# Designing a minibinder for a Chitinophaga DUF5000 lipoprotein

The target is a DUF5000 domain-containing lipoprotein from Chitinophaga.

Target sequence: MFVRDQYGNYSDTLAGNWVPIYERRLDISKFREVILPGDVPFGWFVYPIPNLWNGTMWHSADKFDGMPMWFTFDMGVVAQLSRISMWQRPNEWLYMQNNVRKFEVWGMATTPPADGSWTGWEKLVEHTLVKPSGLPVGQLSQEDRDKGAEGEHMDVPVSMPKVRYIRIKILRTWTDGGYAANIQEMRFFGNDR

Starting binder sequence: MEEIKEQLEIMKRTLVKAQNRLVNMFAPNPPKMSRKDKMTFYGVYFALDFAIEALREEIEELS

Backbone model:
Amino acid sequence: MFVRDQYGNYSDTLAGNWVPIYERRLDISKFREVILPGDVPFGWFVYPIPNLWNGTMWHSADKFDGMPMWFTFDMGVVAQLSRISMWQRPNEWLYMQNNVRKFEVWGMATTPPADGSWTGWEKLVEHTLVKPSGLPVGQLSQEDRDKGAEGEHMDVPVSMPKVRYIRIKILRTWTDGGYAANIQEMRFFGNDR
Amino acid sequence: MEEIKEQLEIMKRTLVKAQNRLVNMFAPNPPKMSRKDKMTFYGVYFALDFAIEALREEIEELS
Repeated sequence: MFVRDQYGNYSDTLAGNWVPIYERRLDISKFREVILPGDVPFGWFVYPIPNLWNGTMWHSADKFDGMPMWFTFDMGVVAQLSRISMWQRPNEWLYMQNNVRKFEVWGMATTPPADGSWTGWEKLVEHTLVKPSGLPVGQLSQEDRDKGAEGEHMDVPVSMPKVRYIRIKILRTWTDGGYAANIQEMRFFGNDR
Repeated sequence: MEEIKEQLEIMKRTLVKAQNRLVNMFAPNPPKMSRKDKMTFYGVYFALDFAIEALREEIEELS
């Protein structure tokens, strides 16, 4: 179990001979939404992109042609990312409905193409959520609840480029053939010095 | 007796089931829908969402 401060700073010298790397939670006050052609709109009334970092939920509008869907935001700084964290909508929605089951995080260091194309974007991570219990959708064990509260934590390979703009590409939700998605929170950690 | 809290739990579970049915109604083969029908579907989805959250909050307060 790791203890993290509000900026995400911690020592990573847990295994003796490891070379320490600097990381901190990136400053969310610099984050801004970006709207590009082809991006999925947010849920009409209450669930815009900034909710990913303000402790509420992002929820897409319906995209009835299904997955994939994606959206974009600006971290406001160029950073060498080291970790990305993601949480599902908790409680009655955990591992079900519009919660994300498989997604990719893409980045680029410069202003994205205004036409919304994927030119210049680099895939940083790909992640599939695994429900610990394997129980049918709608049933939860305590292990499932604990994993949901812990969140999903993904290392970013050191070979990845520095990035500023992020695109989240959603491939699956917990509804097979789904047409909408939600994410409770995401956090980004790295070196922005 | 926690009879009121039990009734709110039952109502919440019922609304969650209804919301799940609504979500699954169109997956994976959604029908073509007019703009008006999409607005109605979307409105019903989020009305259920807000009701579930409100029930959740009330149940917590009674605990």

All the structures and binding outcomes here are computed, and none has been measured.

## Trial 1: Arg13 to Gln

Arg13, in the binder's first helix, has no steady contact with the target. Give me a call on swapping it for Gln: keep, cut, or indifferent?

Result: Indifferent; predicted binding is flat, and the starting design remains the current lead. Gln13 only grazes the target's Glu92, so this position probably contributes little.

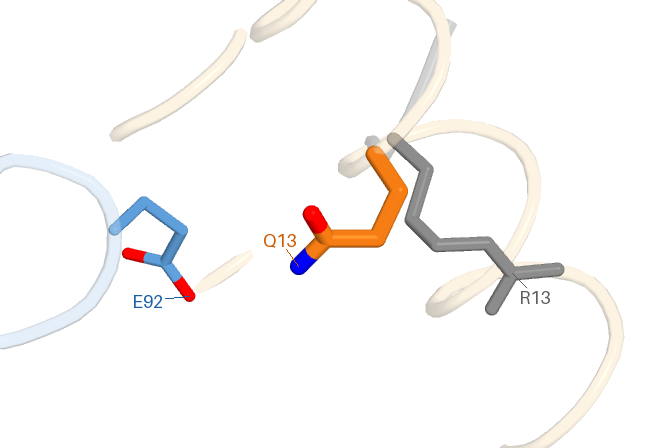
Arg13 to Gln near target Glu92, with the old side chain gray, the new one orange and target residues blue. These views use one predicted model apiece and draw its polar contacts as dashes; a bond that most other predictions lack is treated as absent in the text.

## Trial 2: Lys12 to Asn and Phe41 to Asp

The binder's Lys12 forms a salt bridge with target Glu92, while its Phe41, in the second helix, rests against target Asp62 and Tyr179. Would you expect these swaps to loosen the binder's hold?

Result: Yes, the predicted hold loosens greatly, and both are dropped. No reliable bound arrangement emerges. Losing the salt bridge could hurt, as could placing an acid beside target Asp62, but this trial cannot separate the two.

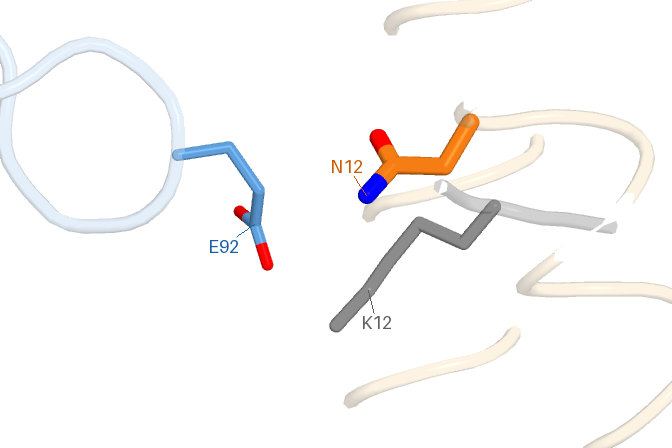
Lys12 to Asn near target Glu92, with the variant laid onto the earlier design's pose.

## Trial 3: Arg56 to Asn

Arg56, in the binder's second helix, lies against target Asn91, hydrogen-bonds to it and pairs with the charge of target Glu92. Is binding impaired by Asn here?

Result: Yes, predicted binding is impaired, so the current lead stands. Asn56 hydrogen-bonds to target Glu92 but gives up the salt bridge and the contact with Asn91. The shorter side chain may cover too little of this patch.

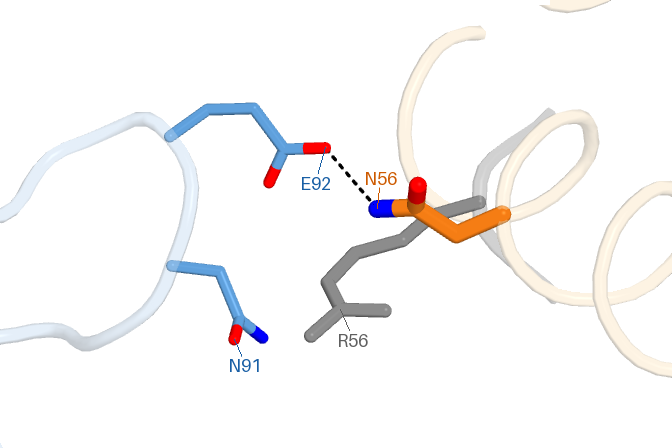
Arg56 to Asn beside target Asn91 and Glu92.

## Trial 4: Tyr42 to His

The binder's Tyr42, in the second helix, sits against target Trp44, Ala61 and Asp62. True or false: with His here, the binder no longer binds as well as the current lead?

Result: False; it is predicted to bind about as well, though the swap is not carried forward. His42 touches only target Trp44, and binder Met39 loses that same partner. A smaller aromatic ring appears to be enough.

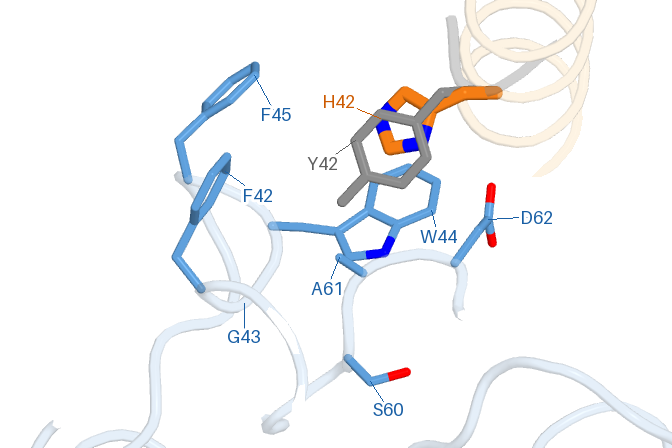
Tyr42 to His among target residues including Trp44, Ala61 and Asp62.

## Trial 5: Phe26 to Ile and Lys38 to Ile

Phe26, in the binder's first helix, leans on target Tyr179, and Lys38, in its second, on target Phe64. What is your call on Ile at both positions: keep, cut, or indifferent?

Result: Cut; predicted binding worsens. The variant cannot be placed on the target with confidence, so its contacts offer no explanation. Branched Ile may fit these rings less well than a flat ring or flexible chain does, but either swap could be responsible.

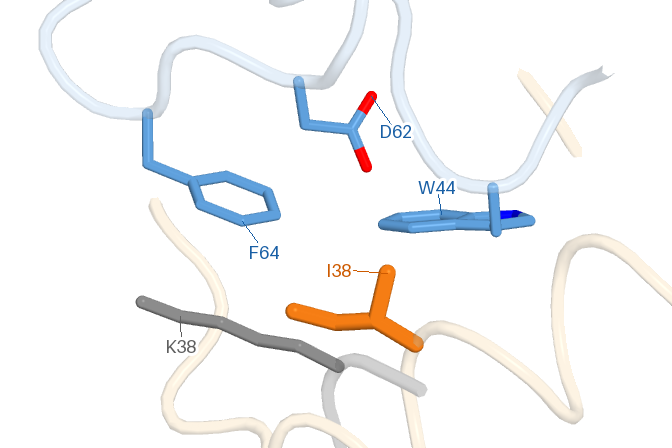
Lys38 to Ile near target Trp44, Asp62 and Phe64.

## Trial 6: Asn20 to Val

Asn20, in the binder's first helix, touches target Met96 and Gln97. Would you expect Val to loosen the hold?

Result: Yes, the modelled hold loosens, and Asn stays. Val20 keeps target Gln97 but loses Met96, and a new contact between binder Phe46 and target Trp44 does not make up the difference. The site may prefer Asn's shape and polar amide.

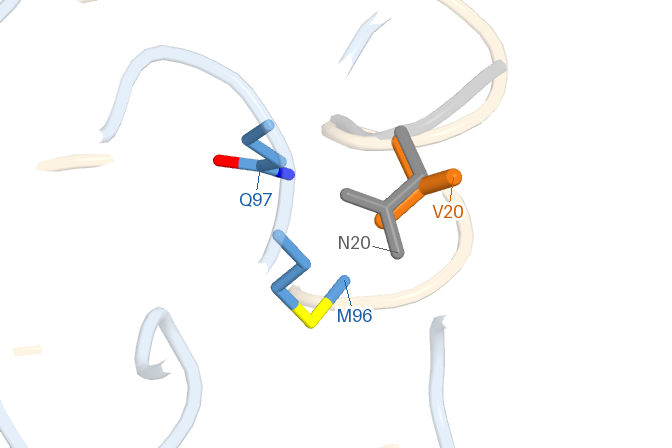
Asn20 to Val beside target Met96 and Gln97.

## Trial 7: Phe26 to Tyr and Pro30 to Arg

Toward the end of the binder's first helix, Phe26 meets target Tyr179 and Pro30 meets target Phe64. Is binding impaired by this pair of swaps?

Result: Not at all; predicted binding is enhanced, and this becomes the current lead. Tyr26 keeps its ring contact and adds a hydrogen bond to target Asp62. Arg30 lies against target Phe64 and Tyr179 and hydrogen-bonds to the backbone of Lys63 and Phe64. Elsewhere, binder Tyr42 and Phe46 gain contacts around target Gly43, while binder Asn20 and Met39 lose some packing. The added hydrogen bonds plausibly help, though neither swap can take the credit alone.

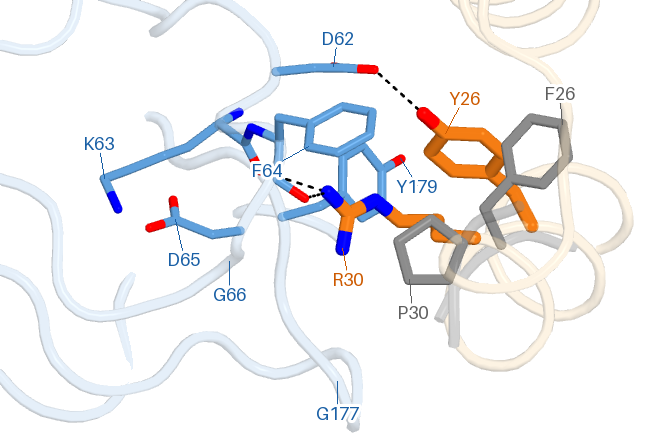
Pro30 to Arg and Phe26 to Tyr near target Asp62, Lys63, Phe64 and Tyr179.

## Trial 8: Arg30 to His

The binder's new Arg30 touches both the target's backbone and the rings of its Phe64 and Tyr179. True or false: with His here, binding falls short of the current lead's?

Result: False; predicted binding is better still, and His30 joins the current lead. It gives up the backbone hydrogen bonds but keeps both ring contacts. Binder Pro31 now meets target Phe64, and binder Tyr42 and Tyr45 hydrogen-bond to target Asp62 and Arg89 respectively, although Tyr42 leaves target Gly43. A compact ring may suit this aromatic patch and let its neighbors settle.

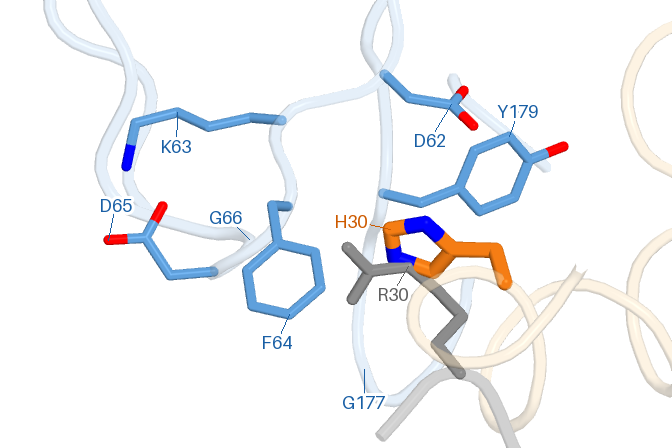
Arg30 to His near target Lys63, Phe64 and Tyr179.

## Trial 9: Lys12 to Leu

Lys12, in the binder's first helix, still lies along target Glu92 and forms a salt bridge with it. Give me a call on Leu: keep, cut, or indifferent?

Result: Cut; predicted binding worsens sharply. Leu12 hardly reaches target Glu92, and farther along the helix, binder Asn20, Val23 and Tyr26 also lose contacts. Since this swap comes alone, it suggests that the charge pair helps hold the first helix in place.

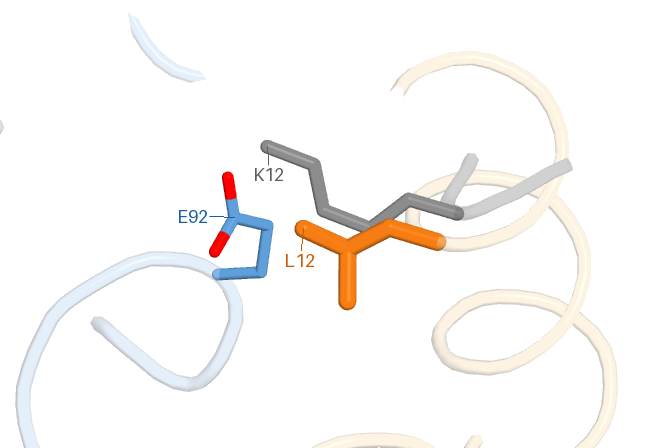
Lys12 to Leu near target Glu92.

## Trial 10: Ile52 to His

Ile52, in the binder's second helix, presses against target Trp93. Would you expect His to loosen the binder's grip?

Result: Yes, the predicted grip is far looser, and Ile stays. The variant has no dependable placement on the target. A likely reason is that the broad ring of Trp93 favors a nonpolar partner, and His differs in both polarity and shape.

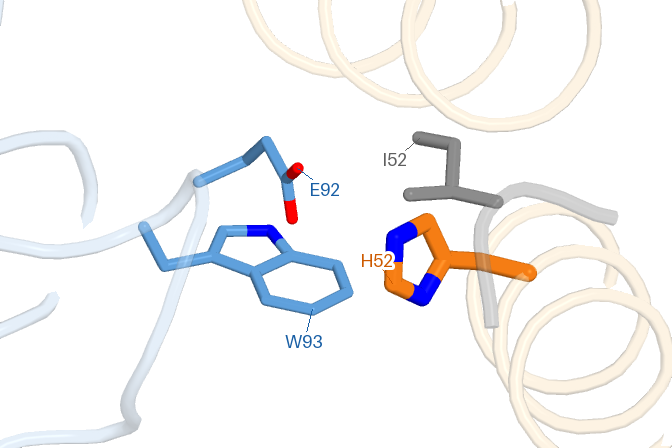
Ile52 to His near target Glu92 and Trp93.

## Trial 11: Val23 to Leu and Ile52 to Gln

Val23, in the binder's first helix, nestles among target Gln97, Thr175 and Tyr179, while binder Ile52 touches target Trp93. Is binding impaired by changing both?

Result: Yes, severely in the prediction, and neither swap is kept. The bound arrangement becomes uncertain. Another polar residue facing target Trp93 echoes the previous trial, but the larger Leu23 might also crowd its site.

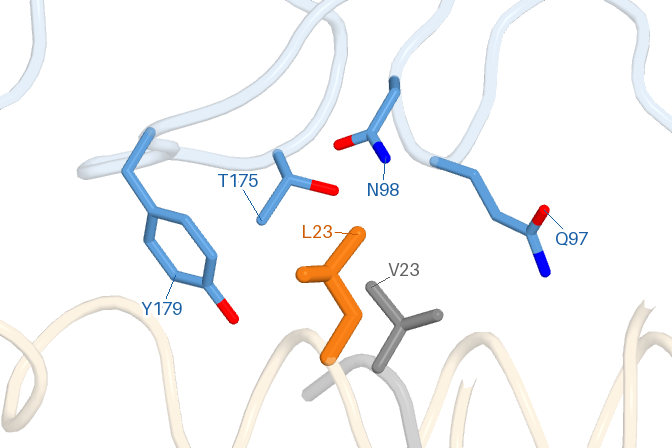
Val23 to Leu among target Gln97, Asn98, Thr175 and Tyr179.

## Trial 12: Glu53 to Asp

Glu53, in the binder's second helix, also rests on target Trp93. True or false: with the shorter Asp, the binder no longer matches the current lead?

Result: False; computed binding is about the same, and the current lead keeps Glu. Asp53 still touches target Trp93 and carries the same charge, so exact length seems unimportant here.

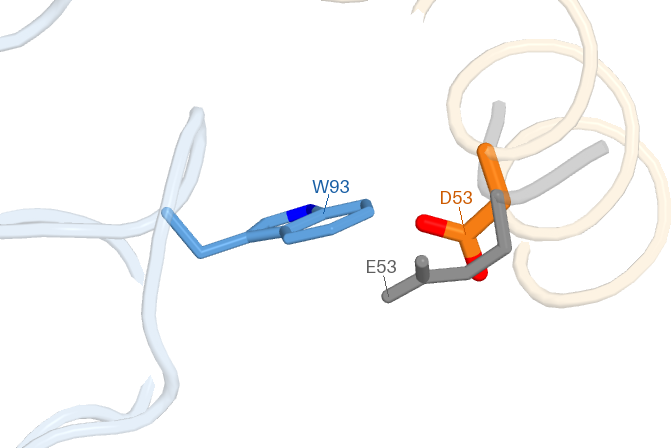
Glu53 to Asp beside target Trp93.

## Trial 13: Gln19 to Lys and Tyr26 to His

In the binder's first helix, Gln19 hydrogen-bonds to target Trp93 and Gln97, while Tyr26 bonds to target Asp62 and leans on Tyr179. Your call on these two swaps: keep, cut, or indifferent?

Result: Cut; predicted binding is far worse, with no trustworthy picture of the complex. Lys cannot accept a hydrogen bond as Gln can, and His lacks the reach of Tyr. Either difference, or both, could explain the loss.

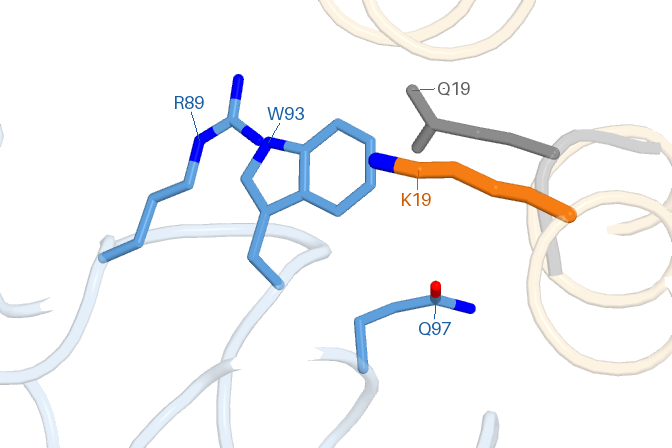
Gln19 to Lys near target Arg89, Trp93 and Gln97.

## Trial 14: Tyr26 to Leu and Phe46 to Tyr

The binder's Tyr26 spans target Asp62 and Tyr179, and its Phe46, in the second helix, contacts target Trp44 and Tyr47. Would you expect this pair of swaps to loosen the hold?

Result: Yes, the modelled hold loosens greatly, and both are discarded. Leu26 retains only target Tyr179, and binder Tyr42 also loses its hydrogen bond to target Asp62. Tyr46 leaves target Tyr47, keeps Trp44 and hydrogen-bonds to His59 and the backbone of Ser60. The new bonds apparently fail to offset the losses, though the blame cannot be assigned to one swap.

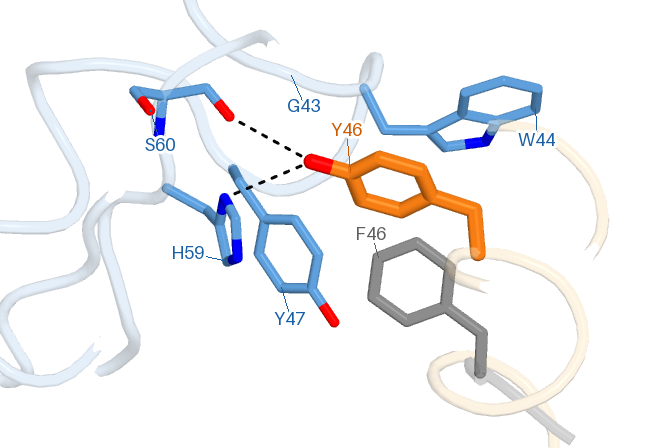
Phe46 to Tyr near target Trp44, Tyr47, His59 and Ser60.

## Trial 15: Lys12 to Glu and Asn20 to Leu

The binder's Lys12 pairs with target Glu92, and its Asn20 now hydrogen-bonds to target Gln97. Is binding impaired by these swaps in the first helix?

Result: Yes, predicted binding is badly impaired, and the current lead stands. No convincing docked position appears. Glu12 would be expected to repel target Glu92, and Leu20 has no side-chain hydrogen bond to offer. Both positions have been sensitive to single swaps, so both may contribute.

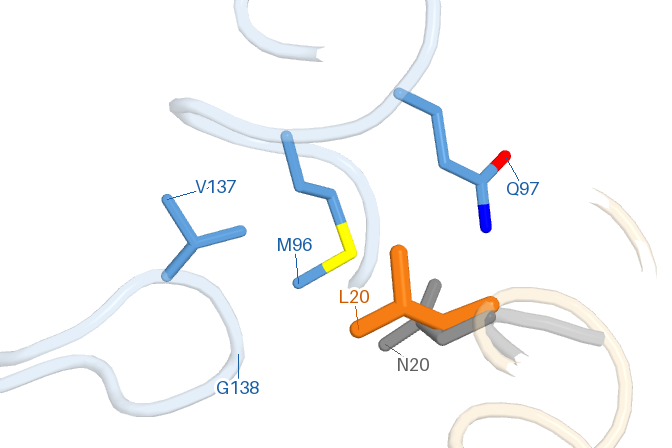
Asn20 to Leu near target Met96, Gln97, Val137 and Gly138, with the variant laid onto the earlier design's pose.

## Trial 16: Arg56 to Ile

In the current lead, binder Arg56 simply rests against target Asn91, without its earlier salt bridge. True or false: with Ile here, the binder no longer binds as well?

Result: False; it is predicted to bind better and becomes the current lead. Ile56 fits against target Asn91, Glu92 and Trp93 together. Set beside the loss with Asn, this suggests that nonpolar coverage matters more than charge at this position.

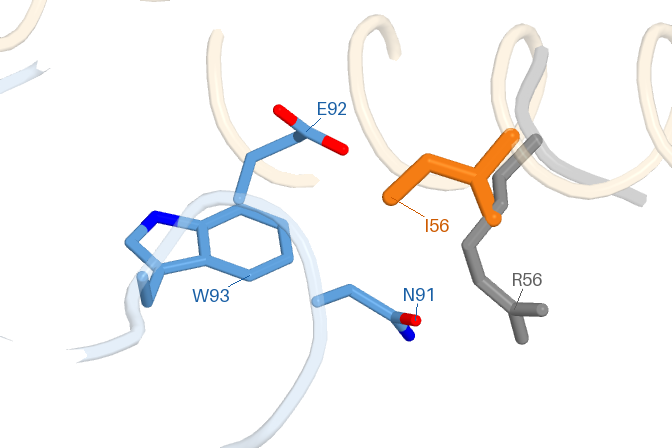
Arg56 to Ile beside target Asn91, Glu92 and Trp93.

## Trial 17: Val23 to Asn

The binder's Val23 remains tucked against target Gln97, Thr175 and Tyr179. Give me a call on Asn: keep, cut, or indifferent?

Result: Indifferent; predicted binding is flat, so Val stays. Asn23 touches target Gln97 and Tyr179 and hydrogen-bonds to Thr175 and Tyr179, while binder Tyr45 loses its bond to target Arg89. The new bonds may just repay that loss and the cost of taking an amide out of water.

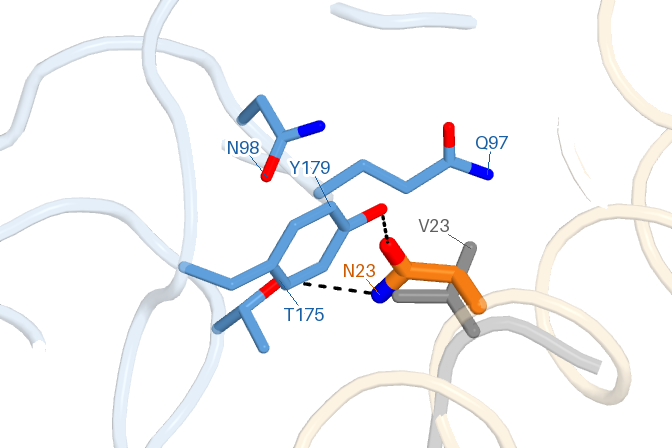
Val23 to Asn among target Gln97, Asn98, Thr175 and Tyr179.

## Trial 18: His30 to Arg

The binder's His30 sits against target Phe64 and Tyr179. With binder Ile56 now in place, would you expect a return to Arg to loosen the hold?

Result: Yes, the predicted hold loosens, and His stays. Arg30 regains its backbone hydrogen bonds and adds a salt bridge to target Asp62, but neither it nor binder Pro31 now nestles against target Phe64. As in trial 8, a close fit at that ring seems worth more than extra polar contacts.

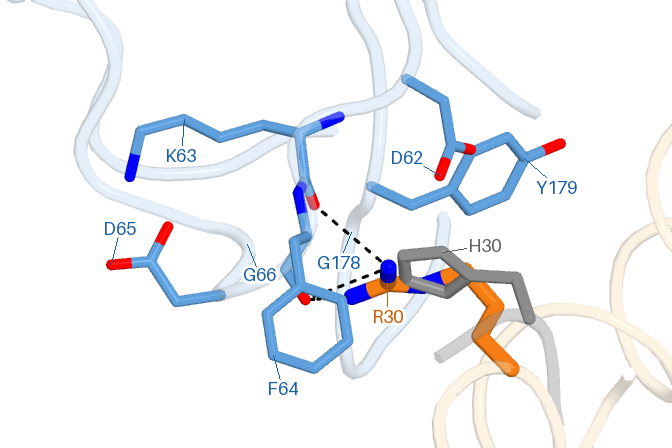
His30 to Arg near target Asp62, Lys63, Phe64 and Tyr179.

## What this target wants from a binder

The best design comes from trial 16. It carries Phe26 to Tyr, Pro30 to His and Arg56 to Ile, and is predicted to bind far better than the start, with a confidently modelled interface.

Final binder sequence: MEEIKEQLEIMKRTLVKAQNRLVNMYAPNHPKMSRKDKMTFYGVYFALDFAIEALIEEIEELS

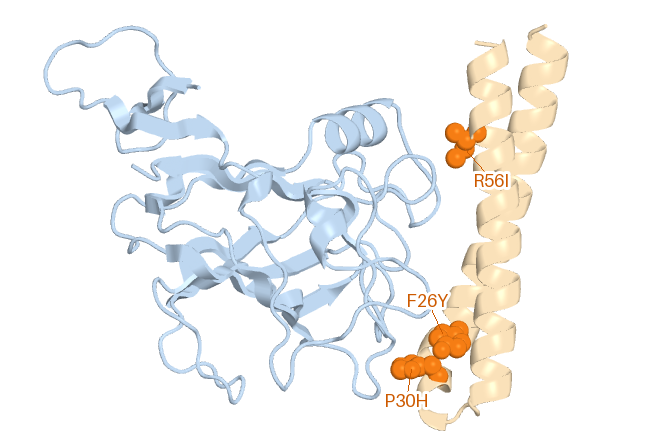
The whole final complex, with the target pale blue, the binder pale orange and the side chains that differ from the start as orange spheres.

Along the binder's first helix, the predictions favor a positive Lys12 opposite target Glu92 and an amide at position 20 beside target Met96 and Gln97. They also favor the compact ring of His30 against target Phe64 and Tyr179. Hydrogen bonds from binder Gln19 to target Trp93 and Gln97, and from binder Tyr26 to target Asp62, look useful too, though that evidence comes from paired swaps.

On the second helix, they favor nonpolar Ile52 and Ile56 around target Trp93. The binder has some freedom elsewhere, tolerating Gln13, Asn23, His42 or Asp53.

The predictions argue against removing the charge at binder position 12, making position 20 nonpolar, or placing a polar residue at 52 or a short polar one at 56. At position 30, they disfavor trading the fit against target Phe64 for additional polar bonds.